# Designing a minibinder against UPF0311 protein HOC23_19465

The target was the bacterial UPF0311 protein HOC23_19465.

Target sequence: MNLTQEFTLSATLDEPLSIGAGPIGTRVFYDVTGGKIVGDRVNGTLLGGGEWALIGPDGFLRVDVRLQVETHDGAYIYIQYVGLLEMNGAVQGALTNNTGTEYGDQYFFTNPRIETGDERYAWLNTTFFVGEGHILPDRGVEYRVWRPV

Starting minibinder sequence: SDFFSSRGGGNAQVAFMAMMAQIEALPNLSEEEREELVSIAQGILRMALARANADADEKDEDGSERISEAAERFMELLERYQQRR

The predicted pose of the binder on its target:
């Protein structure tokens, strides 16, 4: 199996809302305040969304994200993903210092599912995606997004 | 948003919550070992919040390096305490 990169997705998040320690972990919510997707076949601006993060005692933060995109040519796209973010020293330092990480500094992988009713982008409905992320400063995150071939 | 939302202090709080969750999960941790880890995590958060509230000239590489070194120290101790039997 091979992977072909289709686009990058970058997002900015608002200040986290601490739901706190509950029975399954520590819950944090982030409002998505902006961002973009950039690729050869799809380009657009994030219209908002949310991240319902769960901090586990195992040293991983589990992301759960839903967001909307408007393409440069006026289509609407829905993106949903879950994923695992290793809270290693690099990530902890980046979050604490308001700096970033590079790809591969941490285990950060997602499974984007994408939906649209626009026929120009219908190929997204029938494509499985894999994302790899890294941390950006100022509450940012960026992913490379691939499809299996 | 307000003054605090523009400084990035919230991500330091998320990092702190993750450290506390990891401490809570450690088995067989003595009270003294727990206090040591908690003290490091609290110190990291304190340094980060101080930097988030500081003027630009007060945010320097030495402060960032101290935070990064403390985070590495925390992870080293955490791993050591996880590996013992």
């Amino acid at each position: 199996m091979n992977l072909t990169q289709e686009f990058t997705l970058s997002a900015t998040l608002d200040e986290p809302l601490s739901i706190g320690a509950g029975p399954i972990g520590t819950r944090v919510f982030y409002d998505v305040t902006g961002g973009k997707i950039v690729g050869d076949r799809v380009n657009g601006t994030l219209l908002g969304g949310g991240e319902w993060a769960l901090i586990g005692p195992d040293g991983f933060l589990r992301v759960d994200v839903r967001l909307q995109v408007e393409t440069h040519d006026g289509a609407y796209i829905y993106i949903q993903y879950v994923g695992l973010l290793e809270m290693n020293g690099a990530v902890q330092g980046a979050l604490t210092n308001n700096t970033g990480t590079e790809y591969g500094d941490q285990y950060f992988f997602t499974n984007p599912r994408i939906e649209t009713g626009d026929e120009r982008y219908a190929w997204l409905n029938t494509t499985f995606f894999v994302g790899e992320g890294h941390i950006l400063p100022d509450r940012g995150v960026e992913y490379r997004v691939w499809r299996p071939v | 948003s307000d003054f605090f939302s523009s400084r990035g202090g919230g991500n330091a709080q998320v990092a702190f919550m993750a450290m506390m969750a990891q401490i809570e999960a450690l088995p067989n941790l003595s009270e003294e070992e727990r206090e040591e880890l908690v003290s490091i995590a609290q110190g990291i958060l304190r340094m980060a919040l101080a930097r988030a509230n500081a003027d630009a000239d007060e945010k320097d590489e030495d402060g960032s390096e101290r935070i990064s070194e403390a985070a590495e120290r925390f992870m080293e101790l955490l791993e050591r305490y996880q590996q013992r039997r």

All structures and mutational effects described here came from computation, and none was measured in an experiment.

## Binder helices 1 and 2

The first candidate carried G10E in helix 1, and its predicted affinity was lower than that of its parent, the starting design. Binder Gly10 had made a backbone hydrogen bond to target Glu15, whereas the mutant could not be placed reliably on the target. A carboxylate so near Glu15 may have been repelled, or the site may have lacked room for a side chain.

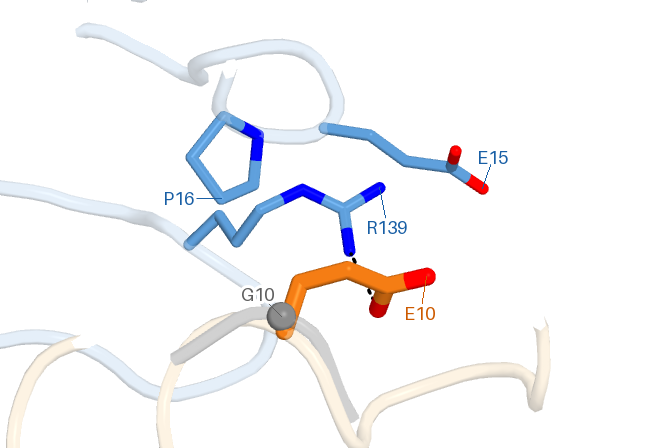
G10E beside target Glu15, Pro16 and Arg139, with the old side chain in gray, the new one in orange and target residues in blue. Here and below, any dashes link polar atoms that lie close in one sampled model; the text goes by what most predictions agree on, which may be fewer bonds.

With A48I in helix 2, the binder was predicted to bind far more weakly. Its Ala48 had rested against target Thr96, and no dependable complex emerged with isoleucine. The larger, branched side chain probably did not fit a space that had accommodated a methyl group.

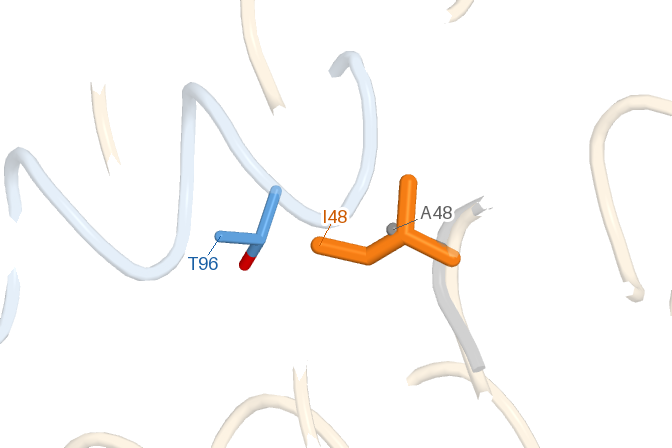
A48I next to target Thr96.

N11Q, in helix 1, outperformed the parent in silico. Binder Asn11 had touched only target Leu95. Gln11 kept that contact, packed against target Tyr30 and Arg139, and formed a hydrogen bond to Tyr30, while farther along the helix binder Ala18 came to lie against target Met87. Glutamine carries the same amide as asparagine on a chain one methylene longer, and this extra reach apparently brought a polar partner within range. The candidate became the parent.

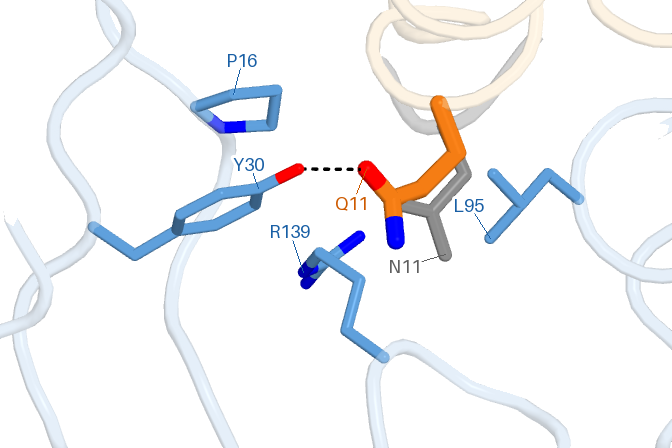
N11Q among target Pro16, Tyr30, Leu95 and Arg139.

A25P, at the far end of helix 1, left predicted affinity essentially unchanged. Binder Ala25 had grazed target Pro57 and Asp58, and the proline sat more fully against Pro57. Any benefit from that contact may have been offset by proline's poor fit in a helix. The mutation was not kept.

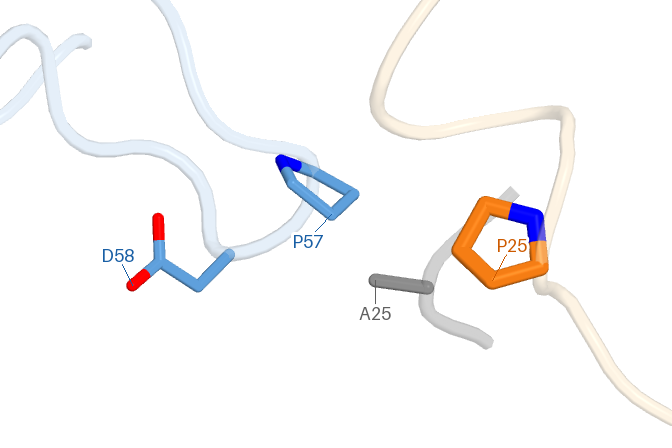
A25P near target Pro57 and Asp58.

The next candidate, V14P in helix 1, had a much lower predicted affinity. Binder Val14 had packed against target Pro16, but the mutant had no well-defined binding mode. Proline lacks the backbone amide hydrogen that a helix uses, so it probably distorted this segment close to the contacts of binder Gln11.

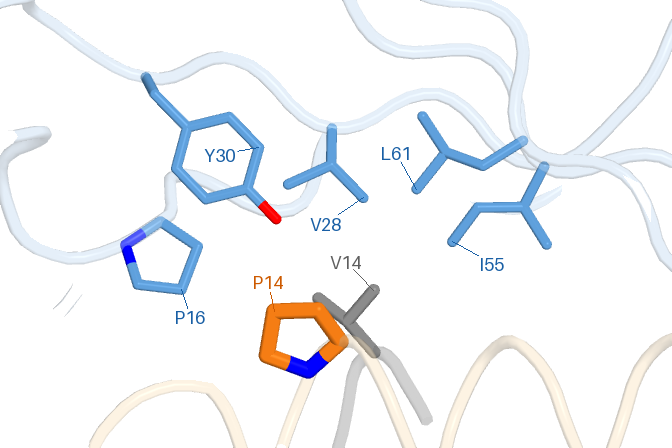
V14P with target Pro16, Val28, Tyr30, Ile55 and Leu61.

## Binder helix 3 and its neighbors

A71V, in helix 3, was predicted to bind much more tightly than the parent. Binder Ala71 had made no consistent contact, while Val71 reached Gly89, Gln92 and Gly93 on a target helix. Glycines leave a helix surface shallow and exposed, and the two added methyl groups of valine plausibly filled the gap above them. The parent now carried N11Q+A71V.

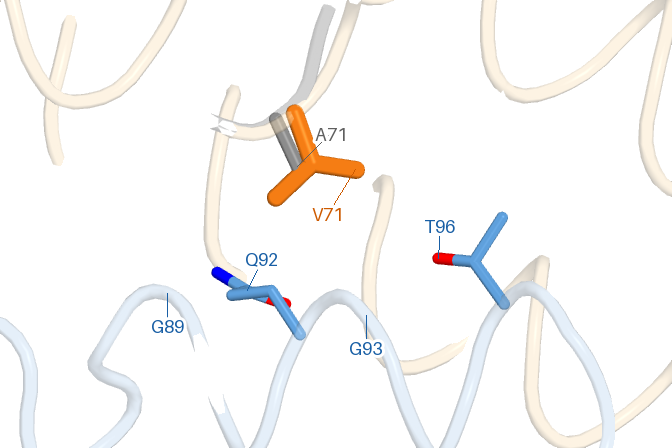
A71V facing target Gly89, Gln92, Gly93 and Thr96.

The combination V14G+M17N+V71H+M75Y underperformed badly in silico. In the parent's helix 1, Val14 had met target Pro16 and Val28, and Met17 had met target Ile55. In helix 3, Val71 had covered the target helix and Met75 had lain against target Asn88 and Gly89. The mutant gave no trustworthy complex. Removing nonpolar packing or making it more polar on both helices was a likely cause, although no single mutation could be blamed.

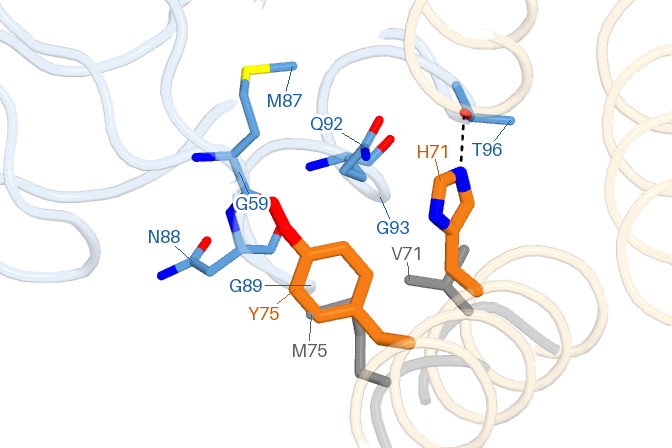
V71H and M75Y beside target Met87, Asn88, Gly89, Gln92, Gly93 and Thr96.

S64H, in helix 3, performed on a par with the parent in silico. The backbone hydrogen bond from binder position 64 to target Asn97 survived, and the histidine added packing against the same residue. The extra contact brought no evident advantage, and the parent kept Ser64.

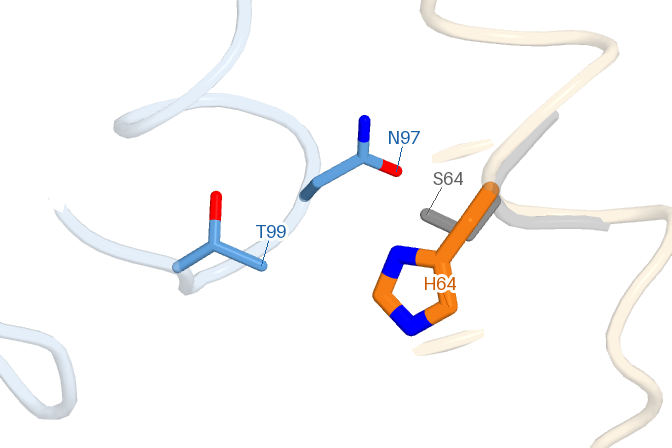
S64H near target Asn97 and Thr99.

Predicted affinity was far lower for Q11R+V14I+I67V+V71H. Binder Arg11 hydrogen-bonded to the target backbone at Thr99, Leu136 and Gly140, but gave up the glutamine's bond and packing with target Tyr30. Binder Ile14 picked up contact with that tyrosine, and Val67 stayed against target Thr96 and Asn97. Binder His71 left target Gly89 and Gly93 and bonded to Thr96, and several unmutated positions also changed contacts. The new hydrogen bonds seemingly could not compensate for the disturbed fit, though the individual effects were not separated.

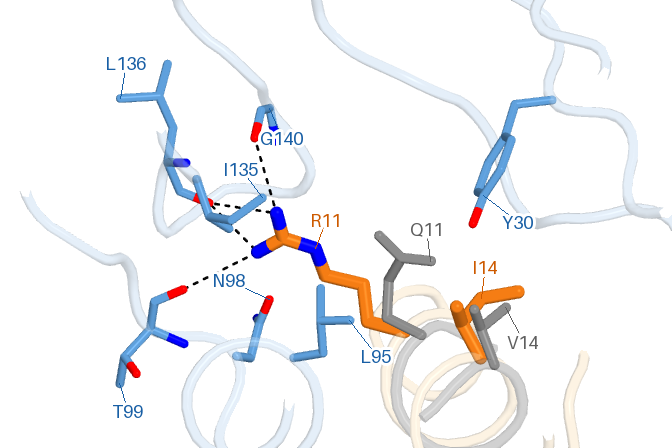
Q11R and V14I with target Tyr30, Leu95, Thr99, Leu136 and Gly140.

A candidate bearing G8A+A12E+S64E+I67F was predicted to bind much more weakly. Binder Ala8 lost the glycine's faint contact with target Glu15, Glu12 only skimmed target Leu95 and Thr96 as alanine had, and Phe67 kept the isoleucine's partners. The clearer changes were in hydrogen bonding: binder Gly10 lost its bond to target Glu15, and positions 64 and 68 lost theirs to target Asn97, although binder Arg51 gained one there. Binder Val71 also parted from target Gln92. Together the larger side chains may have nudged the binder out of position.

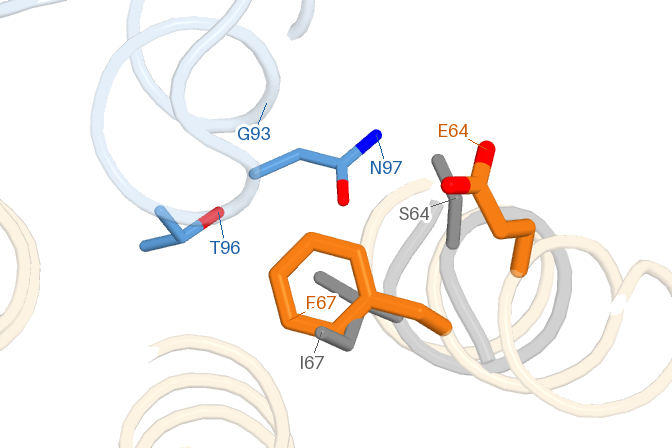
I67F and S64E alongside target Gly93, Thr96 and Asn97.

Q11L+I67D+V71A+M75W underperformed the parent by a wide margin in silico. Binder Leu11 preserved the glutamine's packing but could not hydrogen-bond to target Tyr30. In helix 3, Asp67 lost the packing against target Thr96 and Asn97, Ala71 no longer reached the target, and Ser64 and Ser68 lost their bonds to Asn97. Binder Trp75 spread over target Met87, Asn88, Gly89 and Gln92 without rescuing the candidate. Because V71A reversed a large earlier gain, it probably accounted for part of the decline.

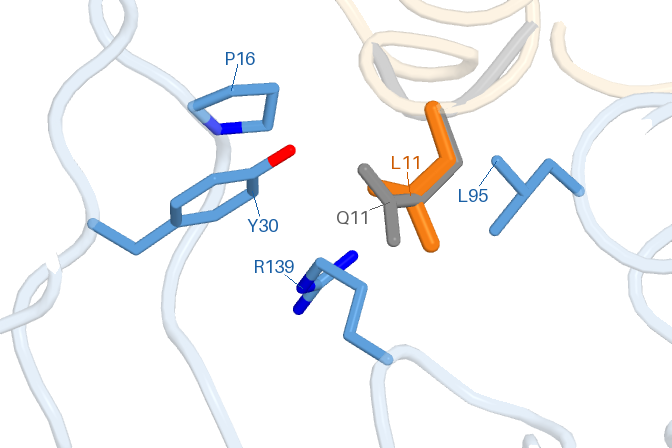
Q11L among target Pro16, Tyr30, Leu95 and Arg139.

## Around the target's Pro57 loop and the edges of the interface

For A15R+Q22W+R51K+S68I, predicted affinity was much lower. In the parent, Ala15 had lain against target Leu95 and Gln22 against target Gly59, while Arg51 had brushed target Asn97 and Ser68 had hydrogen-bonded to it. No convincing arrangement was found for the mutant. Crowding at binder positions 15 and 22 and loss of the serine hydroxyl were all possible causes.

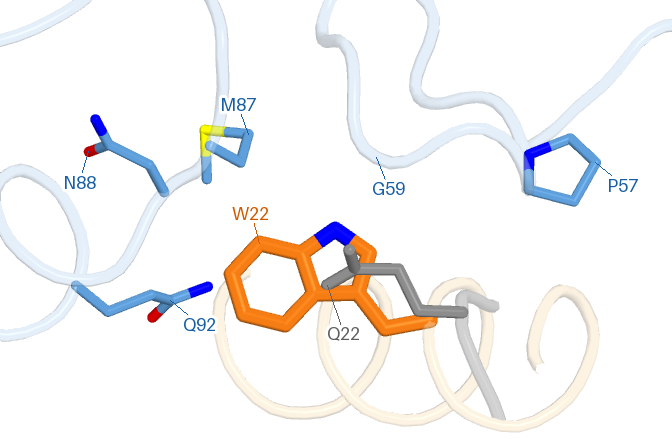
Q22W with target Pro57, Gly59, Met87, Asn88 and Gln92.

The mutations A21I+A25V+S64K+I67V gave a binder predicted to bind far more weakly. The parent's Ala21 had lightly touched target Ile55, Gly56 and Pro57, and its Ala25 had rested on Pro57. Its Ser64 had bonded to target Asn97, and Ile67 had packed against Thr96 and Asn97. The mutant's placement was too uncertain to assign contacts. Isoleucine and valine are bulkier than alanine and less favorable in a helix, which may have mattered, but the helix 3 mutations could also have contributed.

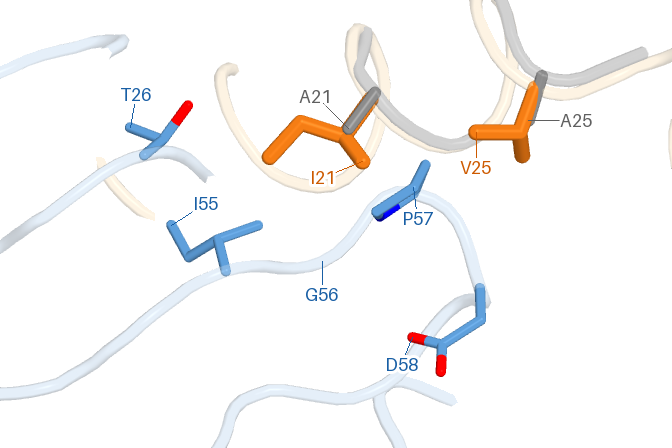
A21I and A25V, with the variant laid onto the parent's pose, near target Thr26, Ile55, Gly56, Pro57 and Asp58.

M19S, in helix 1, made little difference to predicted affinity. Binder Met19 had packed against target Gln92, and serine formed a hydrogen bond to it instead. Binder Ala15 gained contact with Gln92 as Val71 lost it, and binder Ile44 separated from target Thr96. These exchanges appeared to cancel, and Met19 stayed.

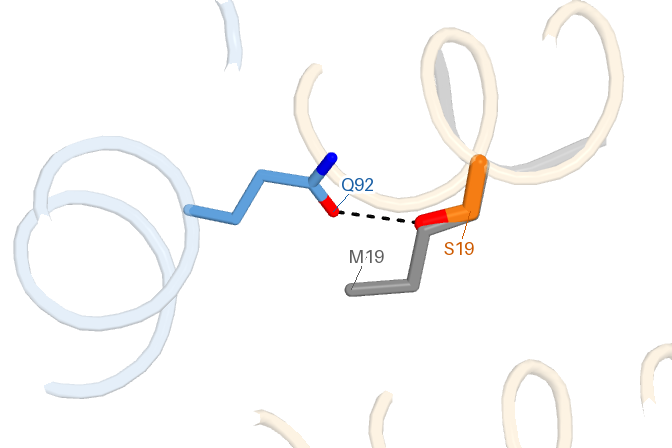
M19S next to target Gln92.

The S6A candidate roughly matched the parent in silico and was not adopted. This position lay in the binder loop preceding helix 1, and neither serine nor alanine engaged the target consistently, so the hydroxyl was presumably dispensable.

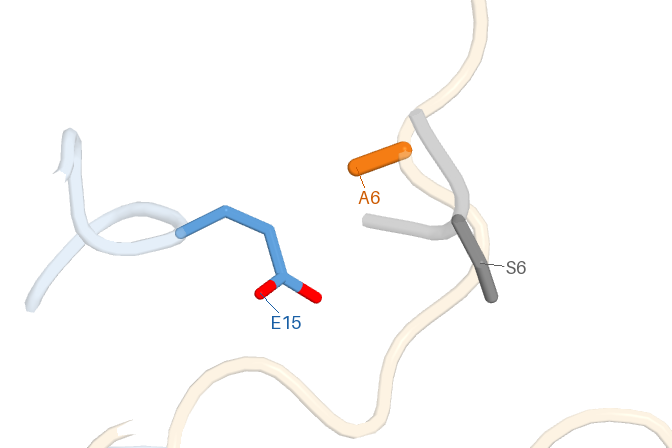
S6A, with the old binder laid onto the new pose, shown with target Glu15.

With R51K in helix 2, the binder was predicted to bind about as tightly as before. Its Arg51 had made only glancing contact with target Asn97, whereas lysine hydrogen-bonded to both the backbone and the side chain of that residue. Exposed hydrogen bonds compete with water, which may explain why they added so little. Arg51 was retained.

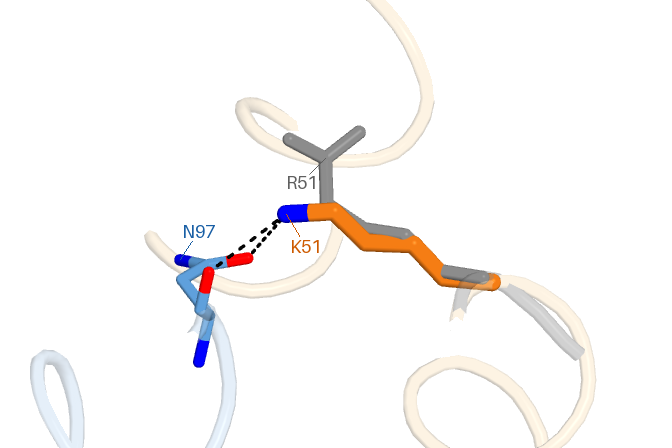
R51K beside target Asn97.

Q22E, in helix 1, produced no appreciable shift in predicted affinity. Glutamate lay against target Gly59 just as the similarly shaped glutamine had, suggesting that this contact did not require the amide. The parent was unchanged.

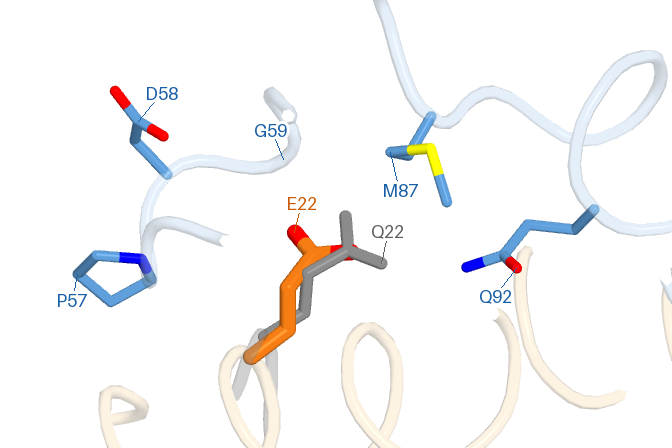
Q22E with target Pro57, Asp58, Gly59, Met87 and Gln92.

D2N+Q22R+A48G+S64H had a higher predicted affinity than the parent. Binder Arg22 kept the contact with target Gly59 and extended to Asp58, whose negative charge could complement it. Binder Gly48 only grazed target Thr96, and position 2 remained away from the target. Binder His64 packed against target Asn97 in place of the backbone hydrogen bond, and Arg51 also settled against Asn97, while Val71 lost contact with target Gln92 and Gly93. S64H alone had been neutral, and Arg22 offered a plausible explanation, but the gain could be credited only to the set. All four mutations were carried forward.

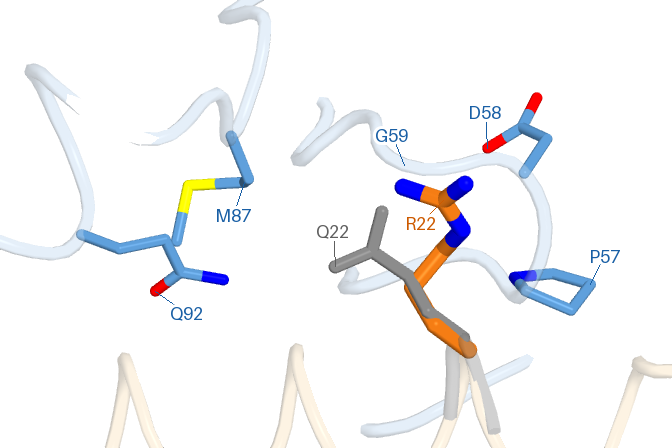
Q22R with target Pro57, Asp58, Gly59, Met87 and Gln92.

I44T, in helix 2, performed much like this new parent in silico. Binder Ile44 had packed against target Thr96, which the smaller threonine scarcely reached, and binder Val71 regained contact with target Gln92. The packing at position 44 seemed either minor or readily compensated, and the mutation was not kept.

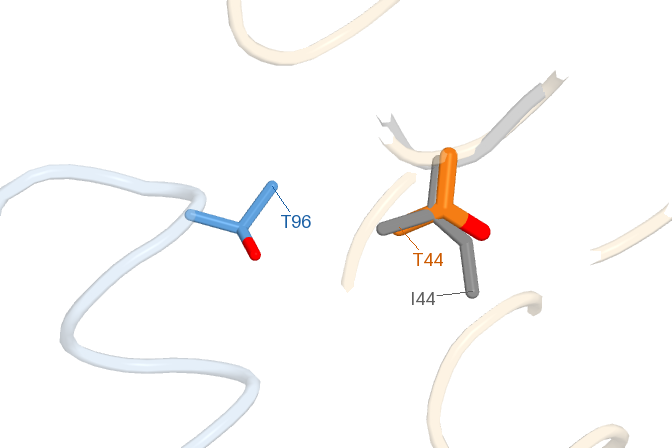
I44T near target Thr96.

## The whole interface

The best design carried D2N+N11Q+Q22R+A48G+S64H+A71V. It was predicted to bind much more tightly than the starting design, and its interface was modelled with confidence.

Final sequence: SNFFSSRGGGQAQVAFMAMMARIEALPNLSEEEREELVSIAQGILRMGLARANADADEKDEDGHERISEAVERFMELLERYQQRR

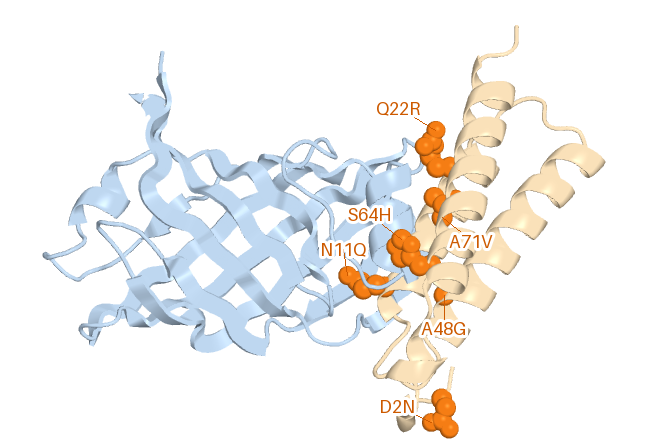
The final complex, with the target in pale blue, the binder in pale orange and the side chains that differ from the start as orange spheres.

The predictions spoke most clearly at two binder positions, where single mutations isolated the gains. At position 11 they favored glutamine, long enough to hydrogen-bond to target Tyr30 while packing against Leu95 and Arg139. At position 71 they favored valine, a compact nonpolar side chain able to reach the target helix at Gly89.

Around these positions, the favored binder placed Gly10 beside target Glu15 and used nonpolar side chains for packing: Val14 on target Pro16, Met17 on Thr26 and Ile55, Ile67 on Thr96 and Asn97, and Met75 on Asn88. Its polar Arg51, His64 and Ser68 surrounded target Asn97. A small residue suited binder position 48, and arginine at 22 was favored near target Asp58, though only as part of a combination. Binder positions 6, 19, 25, 44 and 51 each tolerated the single mutation tried there.

The predictions disfavored glutamate at binder position 10, proline at 14 and the bulk of isoleucine at 48. They also went against every combination that replaced Gln11, Ile67 or Val71, even where new contacts appeared. On this target, they favored keeping the close fit of helices 1 and 3 over adding hydrogen bonds at its expense.